The target is epoxyqueuosine reductase QueH from a Clostridiales bacterium.

Target sequence: MKKKLLLHSCCAPCTSGVLWQLNDYDITLLFYNPNIDTLQEYNKRLDALKDYISKVNLENNTNISIVAIPYTHDEFSTKIKGMEDEKEGGNRCKICFSLRLDYAGKYAKDNGFDIFATTLTVSPHKNFEIINTIGLSVGKKYDIEYLESNFKKNNGYLLSIQNSKKYGIYRQNYCGCNPNL

Starting minibinder: QQQRRRFRRDEDVAFFARLTRRAERRGNTKGARAARKLRRKAARARDGEVDDDFFFDYVINYVQKYMPQ

Co-folded model of the target and the binder:
């Protein structure tokens, strides 16, 4: 029996670079990204993910499902209060990773998953050691296994670009957080 | 239950030892000192001297202060 894995998905391009590395798992995707500053952008990214997974399921005769958490931005806005002018890659981003990974770990534990992971480590512009440090600590907090990863190492970023072109996946040009709106 | 707590706290000591080595490899003197302090706190919690409920908060604070993006 395959382990049940909850994969936190930050976006469809990143997911497309990771999914095929996890064939040994029974995968459920979690879409929870409260960092995204508008409902319109949140839905656009969720719809892109749904469209991609629909194509994957049809093409590969699979049944990968997505758990989409209703949009909420207020908790993120509260936690980053006072950091709105921080540079990209600062402490705001670390809080963003923490909030998303904390939710994923708790959700995985509460819903009978064996292990959780994240697509956040696909990007070459994100420090995978920070993400994995947070993910491991969340795993300890909730007593659930975190799959430590550096998905870019296995060509995950290149695959995300190739699959985005192949499937016509929406690729955003910013992280989703613009606190100066 | 006692054995389970000790096992988990042994992992916590190892976790901060790993952060210490990472900071040392990167020449992050302040980060290395901070991680060694947290390693000692984890060892004291393993030995029953402190409550470990603050573990996650200390990790997040360490990441914010000492791990550049």
């Amino acid at each position: 029996m395959k382990k049940k894995l909850l994969l936190h998905s930050c976006c469809a391009p990143c997911t497309s670079g990771v999914l095929w590395q996890l064939n040994d798992y029974d995968i459920t995707l979690l879409f929870y990204n409260p960092n995204i500053d508008t409902l319109q952008e949140y839905n656009k990214r969720l719809d892109a993910l749904k469209d991609y997974i629909s194509k994957v399921n049809l093409e590969n005769n699979t049944n990968i499902s997505i758990v989409a958490i209703p949009y909420t931005h207020d908790e993120f806005s509260t936690k980053i209060k006072g950091m709105e002018d921080e540079k990209e890659g600062g402490n705001r981003c670390k809080i963003c990773f923490s909030l998303r990974l904390d939710y994923a770990g708790k959700y995985a534990k509460d819903n009978g998953f064996d292990i959780f992971a994240t697509t956040l480590t696909v990007s070459p512009h994100k420090n995978f050691e920070i993400i994995n440090t947070i993910g491991l600590s969340v795993g300890k907090k909730y007593d659930i296994e975190y799959l430590e990863s550096n998905f870019k190492k296995n060509n995950g970023y290149l695959l995300s670009i190739q699959n985005s072109k192949k499937y016509g996946i929406y690729r955003q040009n910013y992280c989703g957080c613009n606190p100066n709106l | 239950q006692q054995q389970r707590r000790r096992f988990r706290r042994d992992e916590d000591v190892a976790f901060f030892a790993r952060l210490t080595r990472r900071a040392e490899r990167r020449g992050n003197t302040k980060g290395a000192r901070a991680a060694r302090k947290l390693r000692r706190k984890a060892a004291r919690a393993r030995d029953g001297e402190v409550d470990d409920d603050f573990f996650f908060d200390y990790v997040i604070n360490y990441v914010q202060k000492y791990m550049p993006q």

Every structure here, and every gain, loss or tie in binding, is computed rather than measured.

The first trial gives the binder glutamate in place of Asp12, valine in place of Leu19 and tyrosine in place of Arg26, and the predicted verdict is reduced binding. All three sit in the first helix, where Asp12 only grazes target Lys140, Leu19 only grazes target Thr133, and Arg26 forms a salt bridge with target Glu129. Tyrosine cannot supply that charge pair, but the variant has no reliable docked position, so the cause stays open. The starting design remains the best so far.

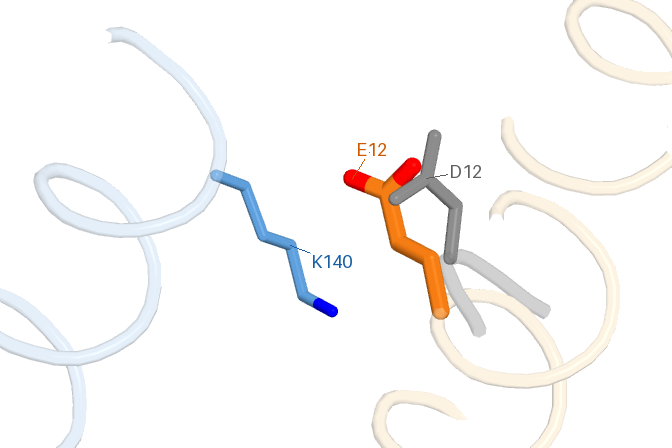
Glutamate in place of Asp12 near target Lys140, with the variant overlaid on the earlier pose, the old side chain gray, the new one orange and target residues blue. Here and below, any dashes link polar atoms that lie close in one sampled model; the text follows the consensus of the predictions, so the two can differ.

Serine in place of Phe55 with phenylalanine in place of Met67 looks like a downgrade in silico. Phe55, in the third helix, rests against target Ser137 and Lys140. Met67, in the tail, lies on target Glu129 and Ile130 and hydrogen-bonds through its backbone to target Lys94. Serine offers much less surface, and a rigid ring may fit poorly where a flexible methionine lies. These are guesses, since the variant cannot be placed with confidence, and both mutations are dropped.

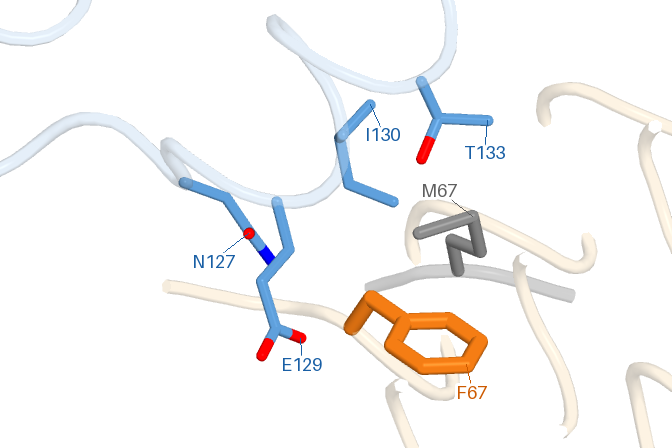
Phenylalanine in place of Met67, with target Asn127, Glu129, Ile130 and Thr133.

Computationally, a binder with phenylalanine in place of Arg26, proline in place of Phe56 and glutamate in place of Gln69 compares unfavorably with the starting design. Phe56 normally covers target Ser137, Val138 and Lys141, while Gln69 touches the target loop at Gly89. Proline removes the aromatic ring and tends to disrupt helices, making it a plausible suspect. With no dependable pose to inspect, though, the mutations cannot be separated, and none is kept.

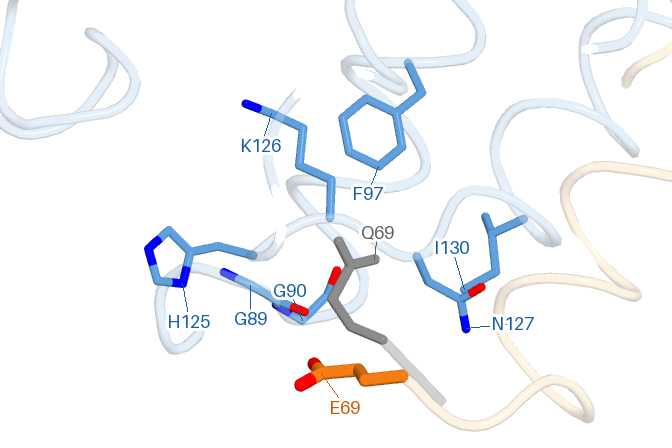
Glutamate in place of Gln69, with target residues including Gly89, Gly90 and Asn127.

The variant with tryptophan in place of Glu11, aspartate in place of Phe56 and tryptophan in place of Ile60 is a weaker predicted binder than the starting design. It removes the carboxylate that pairs with target Lys140, puts a charge where a ring meets target Val138, and adds bulk where Ile60 meets target Ile134. Any of these could hurt. Again the docking is uncertain, and the starting design stays.

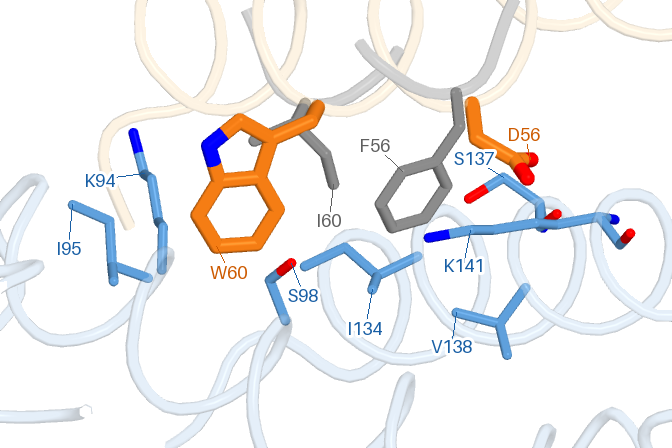
Aspartate in place of Phe56 and tryptophan in place of Ile60, overlaid on the earlier pose, with target residues including Ile134, Val138 and Lys141.

With proline in place of Arg8, glutamate in place of Lys41 and leucine in place of Gln64, the modelled interaction is strengthened. Gln64, at the end of the third helix, touches target Asn91 and makes a backbone hydrogen bond to target Lys94. Leucine loses that bond but nestles against target Asn91, Lys94 and Ile95, and the isoleucine and the lysine's carbon chain plausibly suit a nonpolar partner. Pro8 gives up a hydrogen bond to the backbone of target Lys140, which binder Phe7 now leans on. Position 41 has no lasting contact either way. Leucine is the tempting explanation, but it is not tested alone, and all three carry forward.

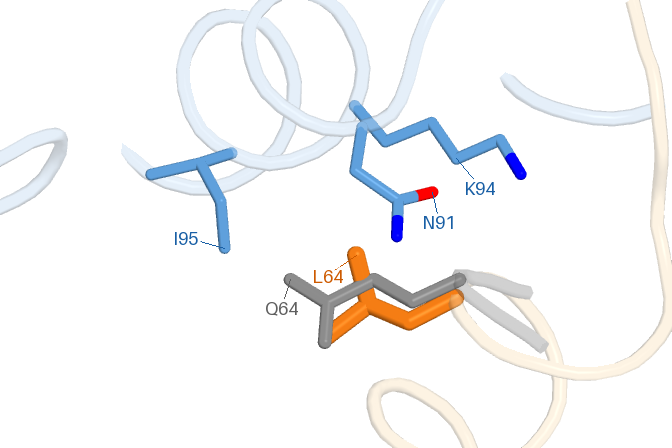
Leucine in place of Gln64, with target Asn91, Lys94 and Ile95.

A variant with threonine in place of Gln3, serine in place of Arg18 and histidine in place of Phe55 will presumably bind on par with the best design so far. Position 3 stays off the interface. Ser18 loses the salt bridge to target Glu148, His55 no longer holds against target Ser137 and Lys140, and binder Val63 slips off target Thr133. The contacts don't explain the tie, though it suggests that Arg18 and Phe55 are not indispensable. These mutations are left behind.

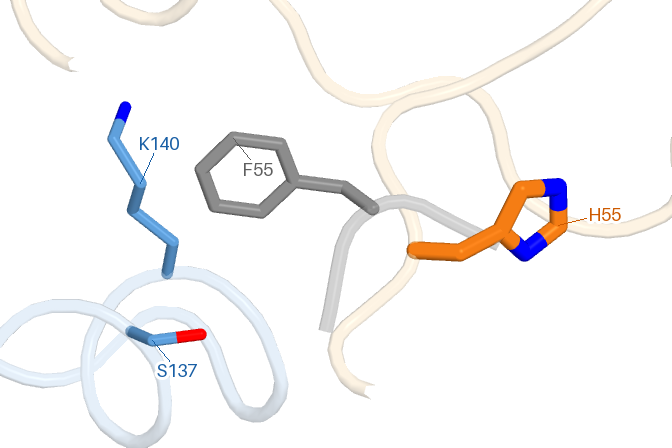
Histidine in place of Phe55, with target Ser137 and Lys140.

For methionine in place of Phe7 and arginine in place of Asp10, the computed verdict is improved binding. Phe7, in a strand ahead of the first helix, lies against target Lys140, Lys141 and Asp143, whereas Met7 has no persistent contact. Neither residue at position 10 has one. Elsewhere, binder Glu11 gains a backbone hydrogen bond to target Lys140 and Phe15 reaches target Ser137, although Arg9 comes close to that like-charged lysine and Val63 leaves target Thr133. Any benefit seems indirect, perhaps a resettling of the first helix. Both mutations are kept.

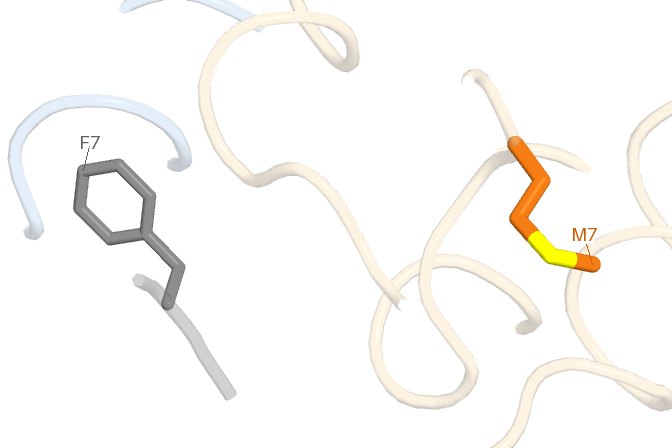
Methionine in place of Phe7, with the old binder overlaid on the new pose and no target residue near enough to draw.

Checked in silico, glutamine in place of Arg22 with asparagine in place of Gln69 looks like an upgrade. By now Arg22 hydrogen-bonds to target Thr133 and pairs with target Glu148. Glutamine keeps the hydrogen bond and trades the salt bridge for contact with target Glu129. At the binder's tip, asparagine still touches target Gly89 and adds a hydrogen bond to its backbone, so the shorter amide may be better placed for this loop. The pair joins the best design so far.

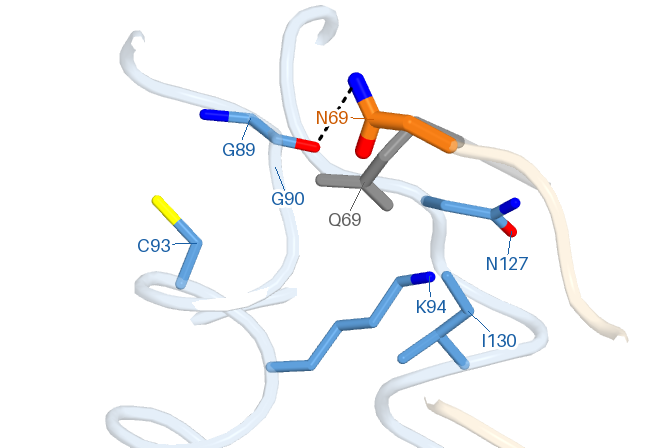
Asparagine in place of Gln69, with target residues including Gly89, Gly90 and Lys94.

With proline in place of Gln2 and threonine in place of Ala42, the binder is computed to fare worse than the best design so far. Neither position, in the opening loop or the second helix, holds on to the target before or after. Yet binder Glu11 loses its backbone bond to target Lys140, Arg9 moves away from that lysine, and Arg18 leaves target Leu136. A shift in the binder's own shape may be responsible, and the mutations are discarded.

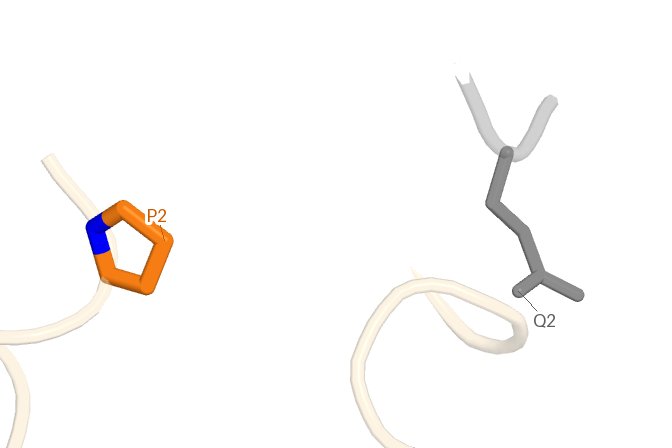
Proline in place of Gln2, with the old binder overlaid on the new pose and no target residue near enough to draw.

The variant with aspartate in place of Arg26 and isoleucine in place of Ala45 is predicted to be a far weaker binder. The salt bridge to target Glu129 becomes a meeting of two negative charges, and the hydrogen bonds from binder Glu11 to target Lys140 and from Gln22 to target Thr133 disappear. Repulsion is easy to blame, but this trial doesn't isolate it. Ile45, in a loop with no target contact, could be disturbing the fold. Neither mutation is kept from this trial.

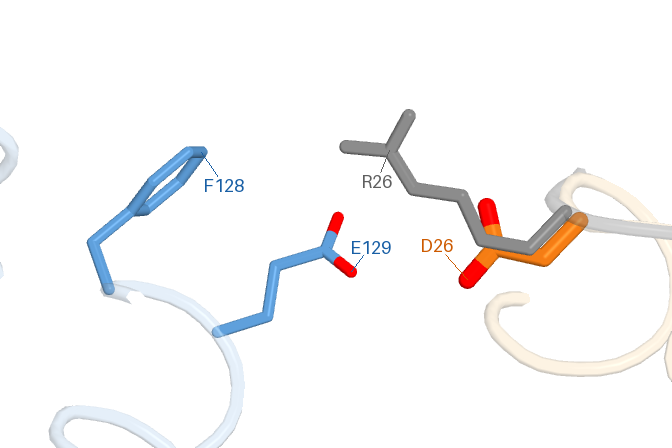
Aspartate in place of Arg26, with target Phe128 and Glu129.

Histidine in place of Arg9 with leucine in place of Ile60 weakens the modelled interaction. His9 removes a positive charge near target Lys140, which ought to help. However, Ile60 spans target Ser98 and Ile134, on two different helices, and leucine reaches only Ser98. The same hydrogen bonds from binder Glu11 and Gln22 go, as does the contact of Phe56 with target Asp102. Isoleucine's branching may fit this spot better, and the best design so far is unchanged.

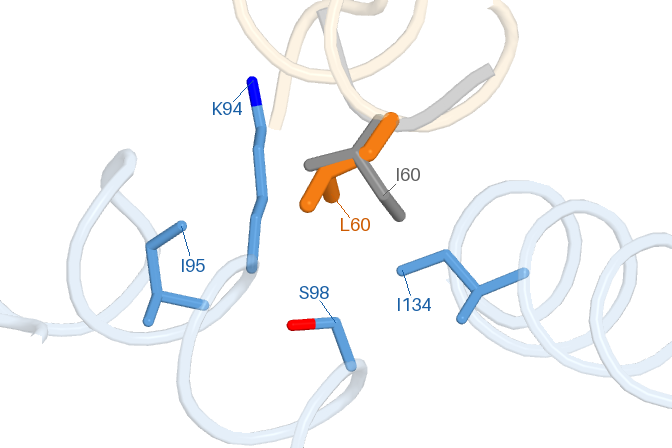
Leucine in place of Ile60, with target Lys94, Ile95, Ser98 and Ile134.

With aspartate in place of Glu11 and phenylalanine in place of Val59, binding is expected to be much weaker. Glu11 bonds to target Lys140 through its backbone, which aspartate could in principle also do. Val59 sits directly against target Ser137, where a large ring may have no room. No trustworthy pose emerges to confirm this, and both mutations are dropped.

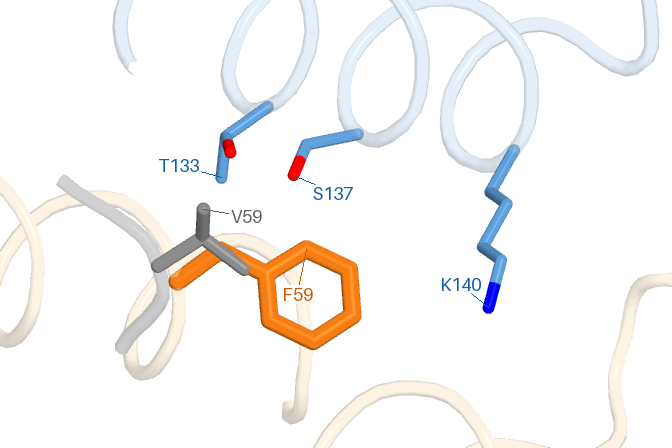
Phenylalanine in place of Val59, with target Thr133, Ser137 and Lys140.

The predicted verdict on alanine in place of Asp12, aspartate in place of Arg26 and alanine in place of Phe54 is improved binding. Ala12 gives up a salt bridge to target Lys140, Asp26 again faces the like charge of target Glu129, and position 54 has no steady contact either way. Around them, binder Met7 settles on target Lys140 as Arg9 and Glu11 leave it, while Asp52 touches target Lys141 and Asp53 forms a salt bridge with it. Those gains may outweigh the losses. Asp26 is evidently tolerable in this company, so it alone is unlikely to explain the earlier large drop. All three carry forward.

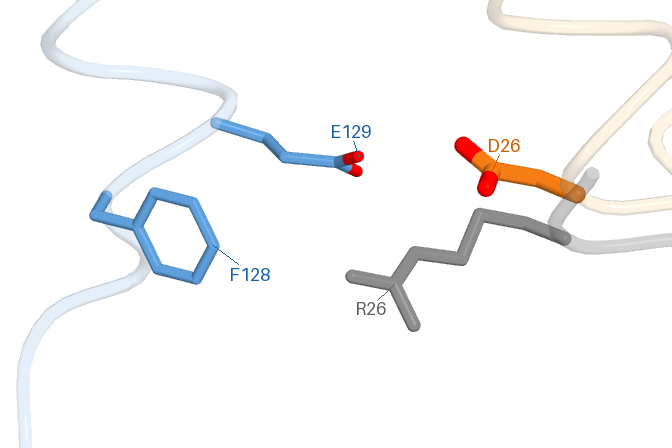
Aspartate in place of Arg26, with target Phe128 and Glu129.

In silico, tryptophan in place of Phe56 with alanine in place of Pro68 looks like a major downgrade. Phe56 covers target Asp102, Ser137, Val138 and Lys141, and the backbone of Pro68 bonds to target Asn127. The variant docks differently, with Trp56 by target Asn91 and Lys94 and Ala68 by target Asp102. The larger ring may not fit the old site, or the tail may need proline's stiffness. Neither mutation is kept.

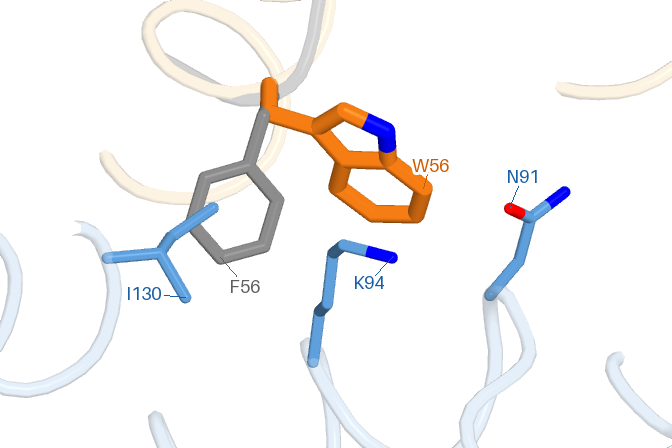
Tryptophan in place of Phe56, with the old binder overlaid on the new pose, and target Asn91, Lys94 and Ile130.

Computationally, a binder with methionine in place of Gln22 and arginine in place of Leu64 binds far less favorably than the best design so far. Methionine cannot make glutamine's hydrogen bond to target Thr133, and arginine would bring a positive charge to the leucine's spot beside target Lys94 and Ile95. Either might explain why the binder relocates, putting Met22 on target Pro124 and His125 and Arg64 on target Leu158. These mutations are dropped too.

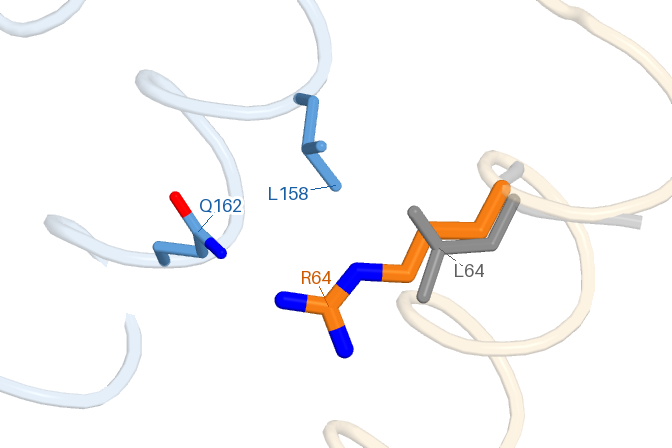
Arginine in place of Leu64, with the old binder overlaid on the new pose, and target Leu158 and Gln162.

The best design overall is therefore the one from the thirteenth trial, with a confidently modelled interface and far better predicted binding than the start: QQQRRRMPRREAVAFFARLTRQAERDGNTKGARAARKLRREAARARDGEVDDDAFFDYVINYVLKYMPN

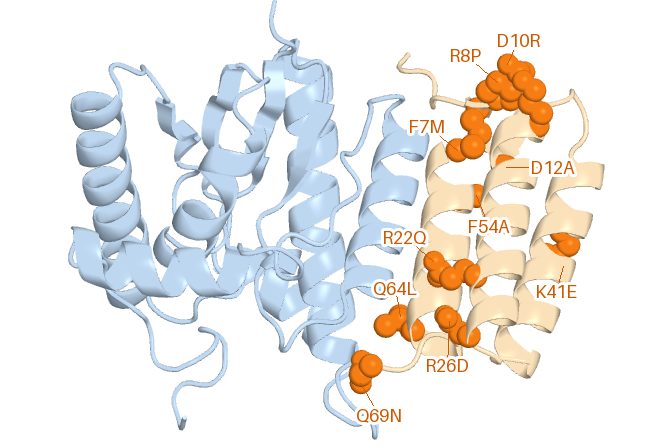
The final complex, with the target pale blue, the binder pale orange and side chains that differ from the start as orange spheres.

The predictions favor a snug, mostly nonpolar face on the binder's third helix: phenylalanine at 56 over target Val138, a small valine at 59 against Ser137, isoleucine at 60 and valine at 63 on Ile134, and leucine at 64 by Lys94 and Ile95. In the tail, they favor Met67 along target Ile130, Pro68 at Asn127 and a short amide at 69 for the backbone of Gly89. The first helix contributes Phe15 against target Leu136 and Ser137, and a hydrogen bond donor at 22 for Thr133. Binder Asp53 pairs with target Lys141, but the salt bridges from positions 12, 18, 22 and 26 each seem expendable.

Since mutations always come in groups, the cautions are inferences. The predictions argue against extra bulk at 56, 59 or 60, proline or aspartate at 56, leucine at 60 and a positive charge at 64, and against assuming that a position away from the target is free to change.